A leucine stands out on one helix of this DUF3788 domain-containing protein, a greasy side chain among mostly polar and charged neighbours. Around it sits a designed nanobody, which we follow through one mutation at a time.

The target: MPYERIISKEHRPSNENILKTIGDITYWLELRQYLESSYDFTPELIDGGKHGWAIRYRRSGKTLCNLIPEKGAFTVLIVLGKKEAEKALSIMDQLNANVRQLLDNAKQLHDGRWLWIRVRKQGDVKSIKELLKIKRKPKKAE

The starting nanobody: QVQLVETGGGLVQPGGSLRLSCTASGFTISHLKMTWYRQAPGKQRELVAVISPSGGSTNYTDSVRGRFTISRDNTKNMVYLQMNSLKPEDTAVYYCNVPVLDSWGQGTQVTVSS

Nobody has measured binding here: every structure and effect comes from computational prediction. Residues are numbered sequentially along each chain, without a special antibody scheme.

That leucine is the target's Leu29, and the binder initially meets it with Phe27 and Leu32 from the CDR1 loop and Val100 from CDR3. Elsewhere in CDR1, Thr28 and Lys33 make backbone hydrogen bonds to the target's Thr26 and Gln33, while His31 touches the target's Glu30 and hydrogen-bonds to its Gln122. From the framework, Val2 rests against the target's Ile25.

## p.Val100Phe

How does p.Val100Phe, in CDR3, stack up against the starting design?

Prediction: Ahead of it on binding.

Valine lies against the target's Leu29, Arg32 and Gln33. Phenylalanine gives up Leu29, keeps the other two, reaches Glu36 and gains a backbone hydrogen bond to Asn15. Its broad ring probably suits the long stems of these polar side chains. The binder's Leu32 and Pro99 also settle against the target's Gln33, and Asp102 against its Asn15, although His31 loses its hydrogen bond. This mutant becomes the best design so far.

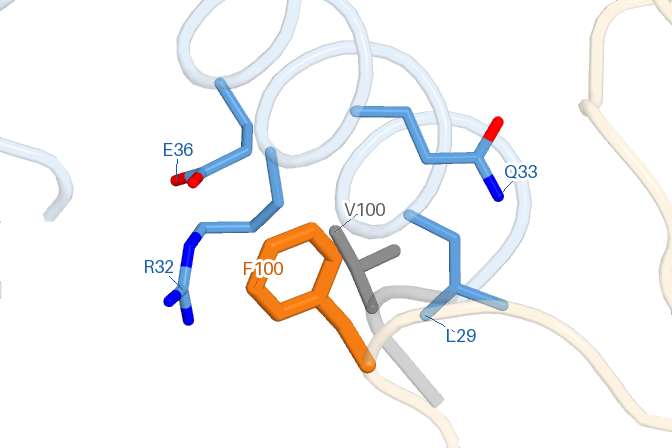
Close-up of p.Val100Phe, with the old side chain in gray, the new one in orange, and the target's Leu29, Arg32, Gln33 and Glu36 in blue. Throughout, dashed lines are the polar contacts of just the one model drawn; only those that persist from model to model count as bonds in the text.

## p.Thr28Met

Is p.Thr28Met, in CDR1, harmful or helpful to the complex?

Prediction: Very harmful.

The binder's Thr28 makes a backbone hydrogen bond to the target's Thr26. With the longer, more flexible methionine, the model cannot place the nanobody reliably. A backbone bond could in principle survive the swap, so threonine's side chain may be helping to shape the loop.

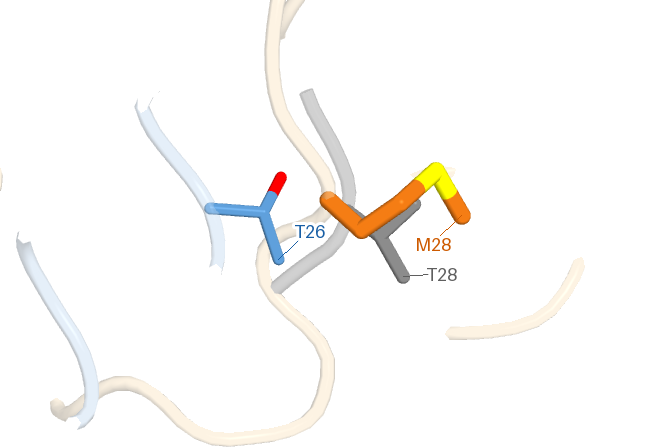
The p.Thr28Met mutation beside the target's Thr26.

## p.Thr28Ser

Does p.Thr28Ser make a better binder, a worse one or an equivalent one?

Prediction: A much worse binder.

Serine keeps threonine's hydroxyl and lacks only its methyl group, yet the docking against the target's Thr26 again becomes uncertain. Excess bulk cannot explain both this and methionine. Threonine branches right next to the backbone, and that shape may be what CDR1 needs.

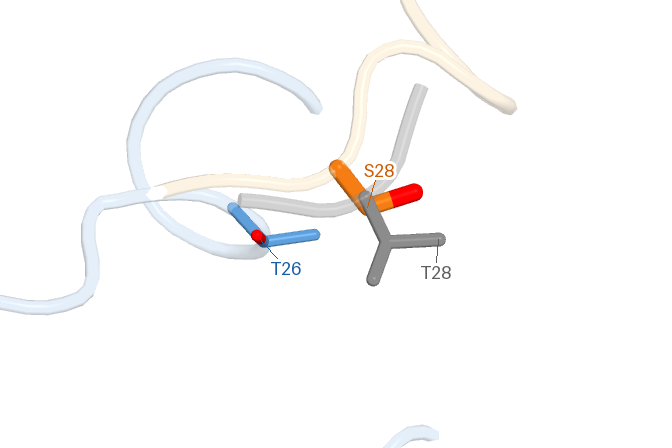
The p.Thr28Ser mutation, also with the target's Thr26.

## p.Leu101Phe

After p.Leu101Phe, does the nanobody bind more or less avidly?

Prediction: Far less avidly, it seems.

Leu101, in CDR3, only grazes the target's Leu19, Ile25 and Leu29. A larger hydrophobic group might seem a natural match for that patch, but phenylalanine yields no dependable complex. Perhaps the space cannot accommodate a rigid ring.

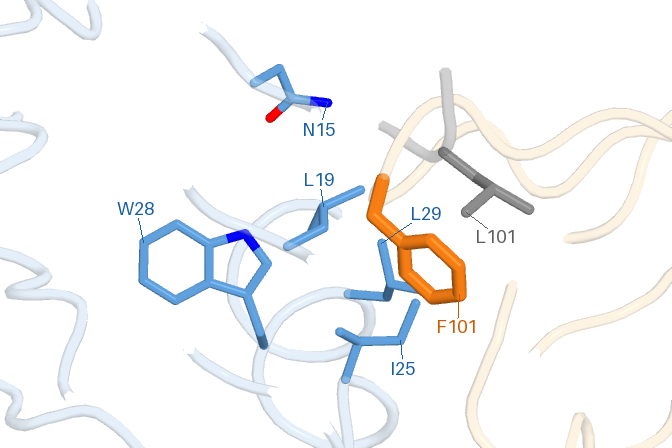
The p.Leu101Phe mutant laid onto the earlier pose, near the target's Leu19, Ile25, Trp28 and Leu29.

## p.Leu101Tyr

What is the net effect of p.Leu101Tyr on binding?

Prediction: A large net loss.

Tyrosine brings a ring plus a hydroxyl to the same greasy patch, and the binder's position is again unresolved. Both aromatic results suggest that leucine's light contact does not mean there is room to spare.

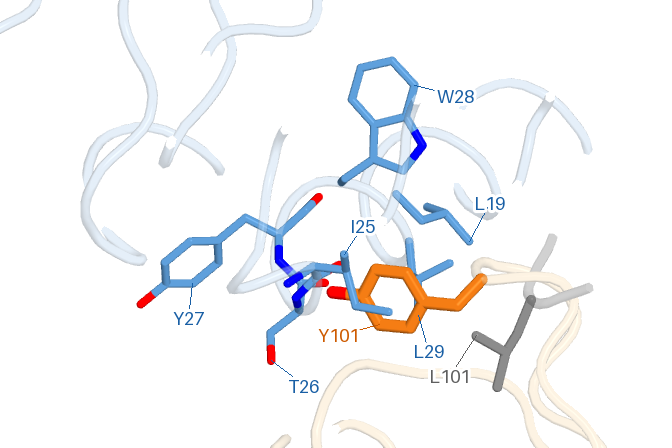
The p.Leu101Tyr mutant laid onto the earlier pose, with the target's Leu19, Ile25, Trp28 and Leu29.

## p.Phe100His

Would p.Phe100His bind less well than the best design so far?

Prediction: No, about as well.

Histidine preserves the backbone hydrogen bond to the target's Asn15 and the contacts with Arg32 and Glu36, and adds a hydrogen bond to Glu36. The binder's His31 also regains its bond to the target's Gln122. In exchange, binder positions 99 and 100 both let go of the target's Gln33. A polar ring apparently serves as well as a greasy one, and Phe100 stays.

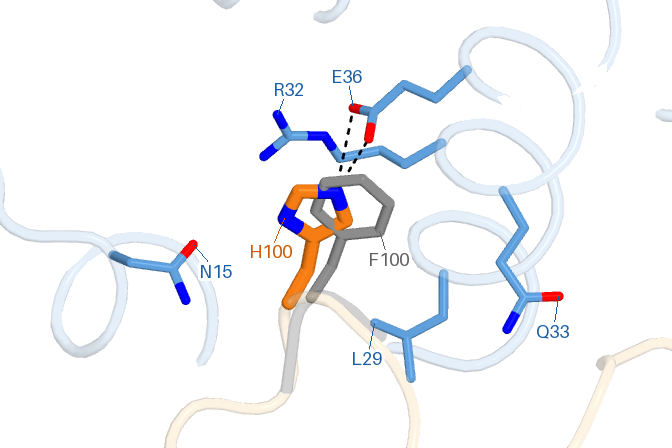
The p.Phe100His mutation among the target's Asn15, Arg32, Gln33 and Glu36.

## p.Asp102Met

Where does p.Asp102Met stand relative to the best design so far?

Prediction: Roughly level on binding.

Asp102, in CDR3, both touches and hydrogen-bonds to the target's Asn15. Methionine keeps the touch and drops the bond, which therefore looks dispensable. With no gain from the swap, aspartate is retained.

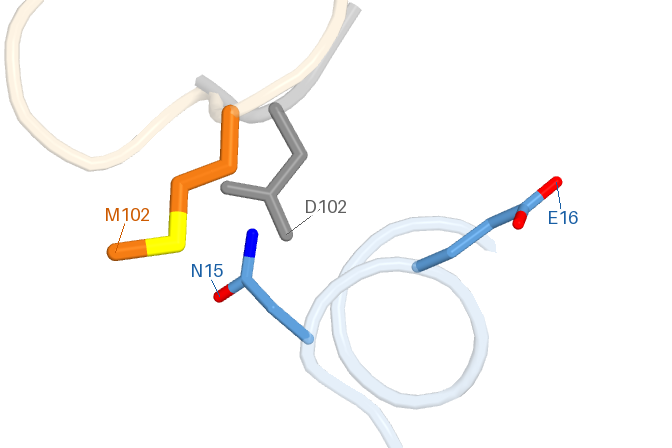
The p.Asp102Met mutation next to the target's Asn15 and Glu16.

## p.Pro99Val

Does p.Pro99Val help or harm the complex?

Prediction: Neither; it is roughly neutral.

Pro99, in CDR3, leans on the target's Gln33. Valine merely brushes Gln33 and Leu29, while the binder's His31 recovers its hydrogen bond to the target's Gln122. The loop does not seem to depend on proline's rigidity, but the mutation earns no place in the design.

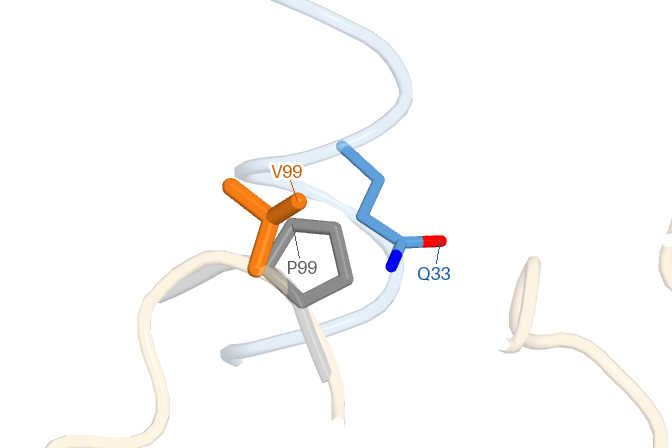
The p.Pro99Val mutation facing the target's Gln33.

## p.Leu32Phe

Is the p.Leu32Phe mutant a better, worse or equivalent binder?

Prediction: Worse, by a wide margin.

The binder's Leu32, in CDR1, nestles against the target's Leu29, Glu30 and Gln33. With phenylalanine, no trustworthy arrangement emerges. Leucine already lies close to the helix, so a ring plausibly crowds it.

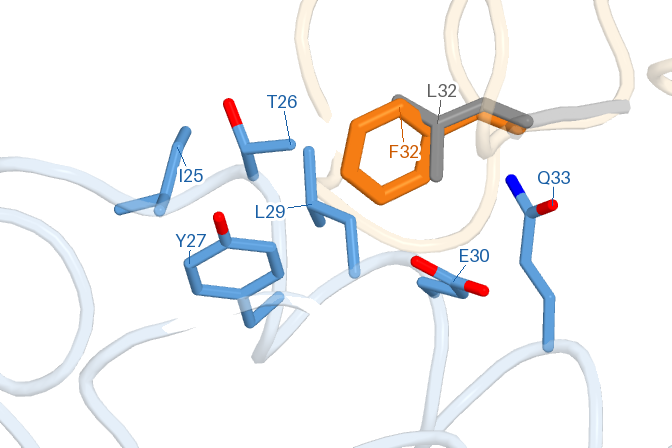
The p.Leu32Phe mutant laid onto the earlier pose, against the target's Leu29, Glu30 and Gln33.

## p.Leu101Asp

Does p.Leu101Asp leave the nanobody binding more avidly or less?

Prediction: Much less avidly.

Aspartate sits against the target's Leu29, and the binder's Phe27 picks up Ile25. Next door, however, Phe100 loses the target's Arg32 and its backbone bond to Asn15, and Pro99 loses Gln33. A charge is probably unwelcome on this hydrophobic patch and unsettles CDR3. Taken with the aromatic mutants, this suggests leucine offers both suitable size and suitable chemistry.

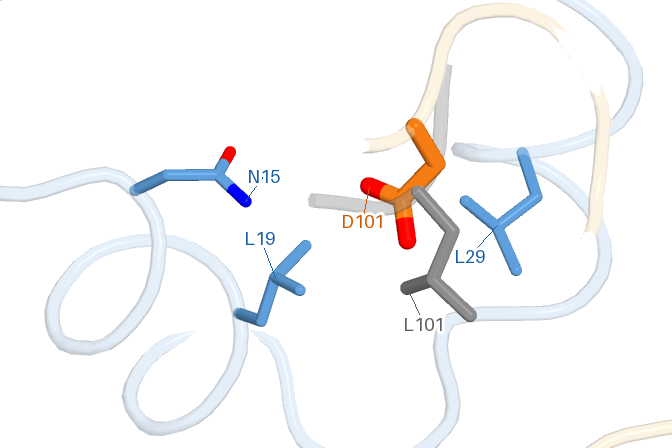
The p.Leu101Asp mutation, with the old binder laid onto the new pose, near the target's Asn15, Leu19 and Leu29.

## p.Thr28Gln

What does p.Thr28Gln do to binding overall?

Prediction: It brings a large loss.

Glutamine can form hydrogen bonds, but putting it opposite the target's Thr26 leaves the model unsure how the proteins meet. Like methionine and serine, it lacks threonine's branch beside the backbone. That fits a role in shaping the loop, though the contacts alone cannot establish one.

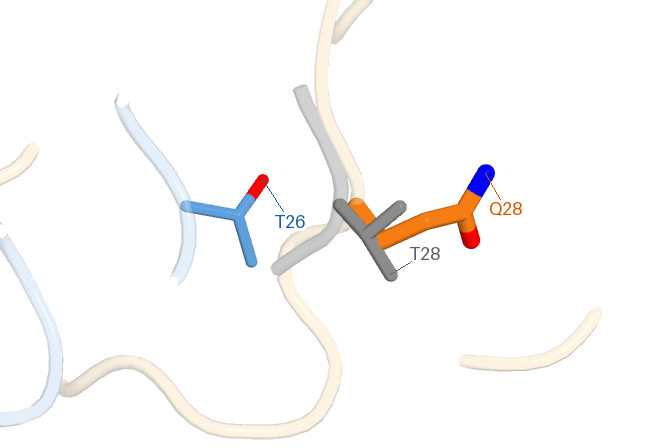
The p.Thr28Gln mutation alongside the target's Thr26.

## p.Phe100Asp

Would p.Phe100Asp weaken binding compared with the best design so far?

Prediction: Yes, greatly.

Aspartate might in principle pair with the target's Arg32, but no convincing complex forms. It removes the flat surface that phenylalanine and histidine share, and puts a negative charge near the target's Glu36. Either could account for the loss.

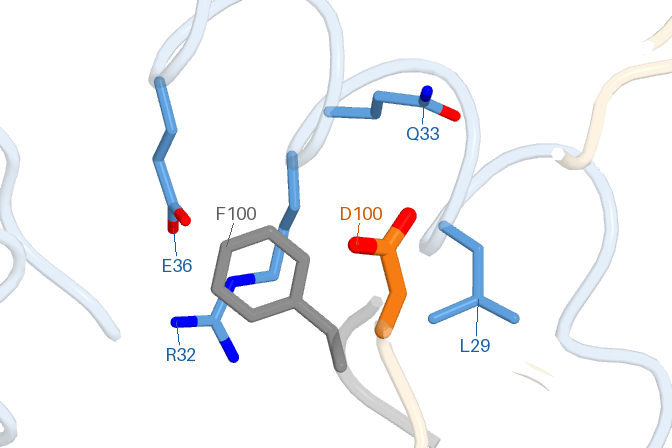
The p.Phe100Asp mutation with the target's Leu29, Arg32, Gln33 and Glu36.

## p.Leu32Ser

How does p.Leu32Ser compare with the best design so far on binding?

Prediction: About level.

Serine trades leucine's close fit for glancing contact with the target's Thr26, Leu29, Glu30 and Gln33. Its neighbours may compensate: the binder's Phe27 reaches the target's Ile25, and His31 touches Thr26 and bonds to Gln122 again. Leu32 is kept.

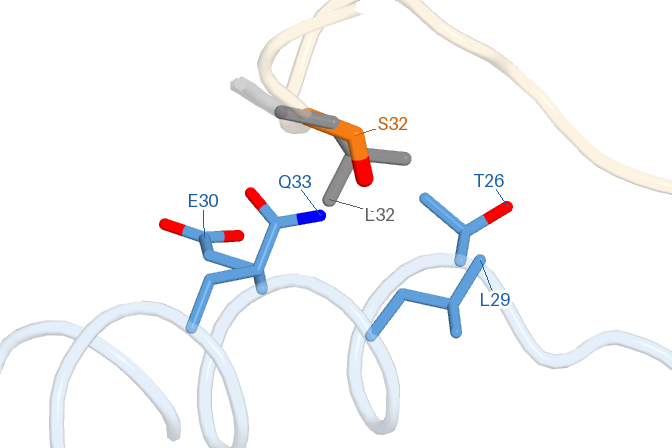
The p.Leu32Ser mutation opposite the target's Thr26, Leu29, Glu30 and Gln33.

## p.Asp102Leu

Is p.Asp102Leu helpful or harmful at the interface?

Prediction: Harmful.

Like methionine, leucine touches the target's Asn15 without hydrogen-bonding to it. This time, though, the binder's Phe100 also loses its backbone bond to Asn15. Since methionine is tolerated, the likelier culprit is leucine's branched shape nudging the loop, rather than the missing charge.

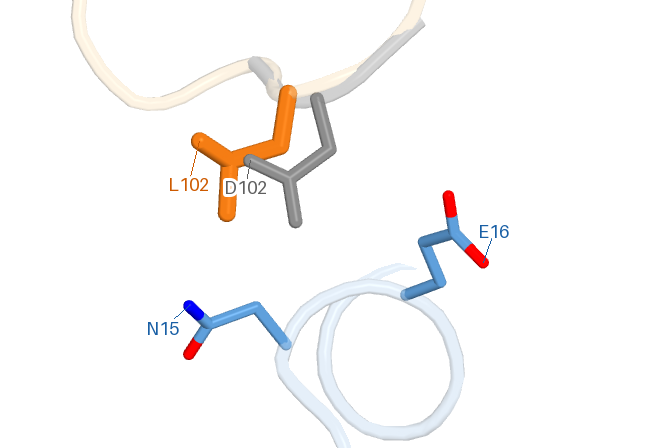
The p.Asp102Leu mutation by the target's Asn15 and Glu16.

## p.Pro99Lys

Better binder, worse binder or equivalent: which is p.Pro99Lys?

Prediction: A better binder.

Proline's contact with the target's Gln33 gives way to a salt bridge between lysine and the target's Glu36. The binder's Phe100 also slips off Gln33, but the charge pair appears to outweigh this. Lysine has the reach and positive charge that proline and valine both lack. Carrying Lys99 and Phe100, this mutant is now the best design so far.

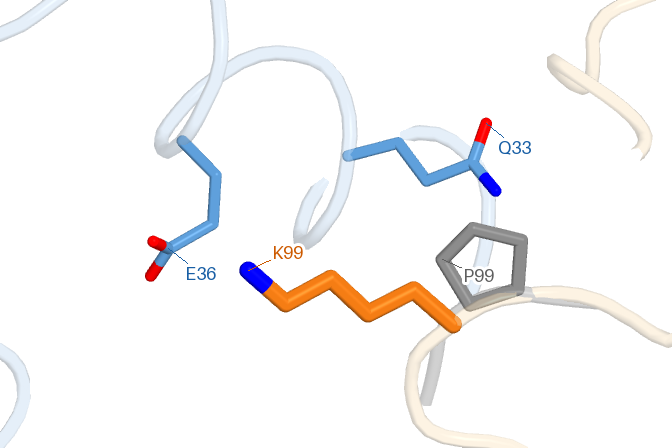
The p.Pro99Lys mutation with the target's Gln33 and Glu36.

## p.Phe27Met

With p.Phe27Met, is the target bound more or less avidly?

Prediction: Less avidly, it seems.

Both side chains at this CDR1 position rest on the target's Leu29. The mutant even adds contacts, with the binder's Val98 reaching Leu29 and Asp102 bonding to the backbone of the target's Glu16. The contacts do not explain the decline, though a rigid ring may cover Leu29 better than a flexible chain. Phe27 remains.

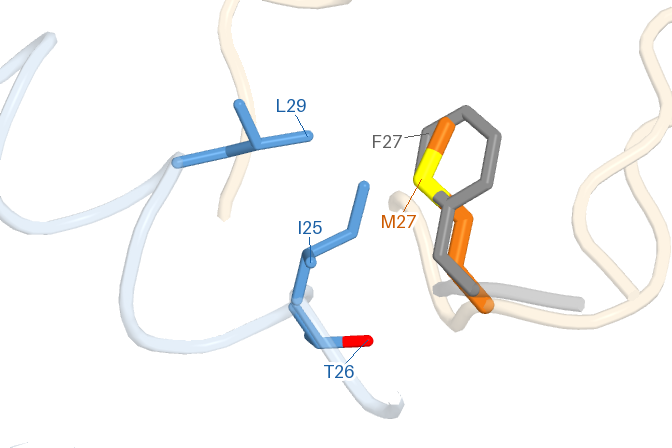
The p.Phe27Met mutation near the target's Ile25, Thr26 and Leu29.

## p.Leu32Ala

What is the net result for binding of introducing p.Leu32Ala?

Prediction: A net loss.

Alanine abandons the target's Leu29 and Glu30 and only skims Gln33. The binder's Val98 and Phe100 pick up Leu29 and Gln33 respectively, apparently without making up the difference. Small size alone is not the explanation, since serine is tolerated. Serine's hydroxyl may matter, but it was tested before Lys99 arrived, so the comparison is imperfect.

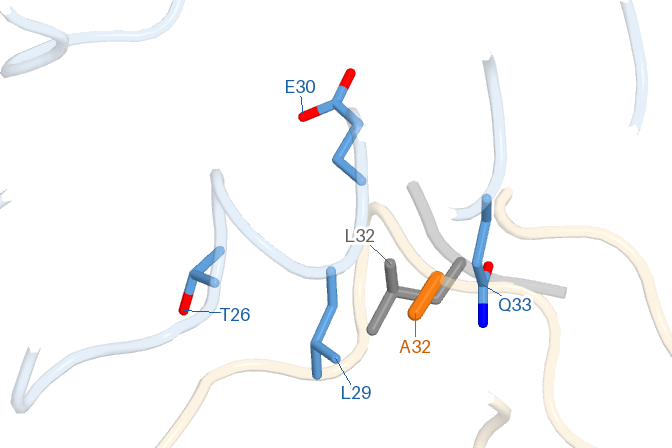
The p.Leu32Ala mutation across from the target's Thr26, Leu29, Glu30 and Gln33.

## What this target wants

The best design overall is p.Pro99Lys + p.Val100Phe. It has a confidently modelled interface and is predicted to bind far better than the starting nanobody.

Its sequence: QVQLVETGGGLVQPGGSLRLSCTASGFTISHLKMTWYRQAPGKQRELVAVISPSGGSTNYTDSVRGRFTISRDNTKNMVYLQMNSLKPEDTAVYYCNVKFLDSWGQGTQVTVSS

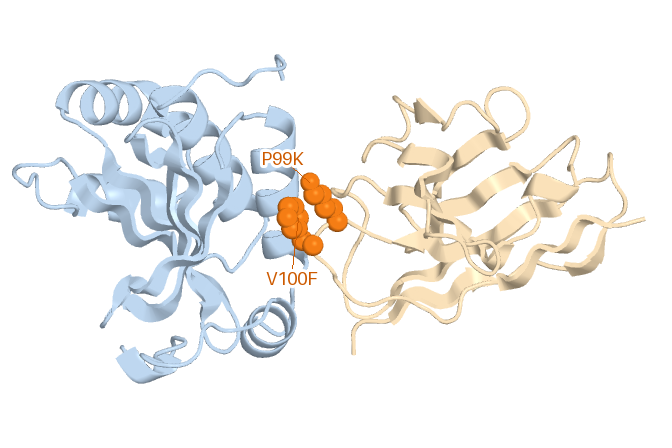
The whole final complex, with the target in pale blue, the binder in pale orange and the side chains changed by p.Pro99Lys + p.Val100Phe as orange spheres.

In CDR3, the predictions favor a long, positive side chain at position 99 to pair with the target's Glu36, and a ring at 100 to lie across its Arg32 and Glu36. Phenylalanine and histidine do comparably there, at least alongside Pro99. Leucine is preferred at 101, facing the hydrophobic patch. At 102, aspartate or methionine can meet the target's Asn15, and both preserve the backbone bond from position 100.

In CDR1, they favor what is already present: Phe27 over the target's Leu29, Thr28 at its Thr26, and Leu32 against the helix, with serine tolerated at 32 in the earlier design. Val2, His31 and Lys33 also contact the target but were never varied.

The changes to avoid, on these predictions, are rings at 32 or 101, aspartate at 100 or 101, leucine at 102, methionine at 27, alanine at 32, and replacing Thr28, even with serine.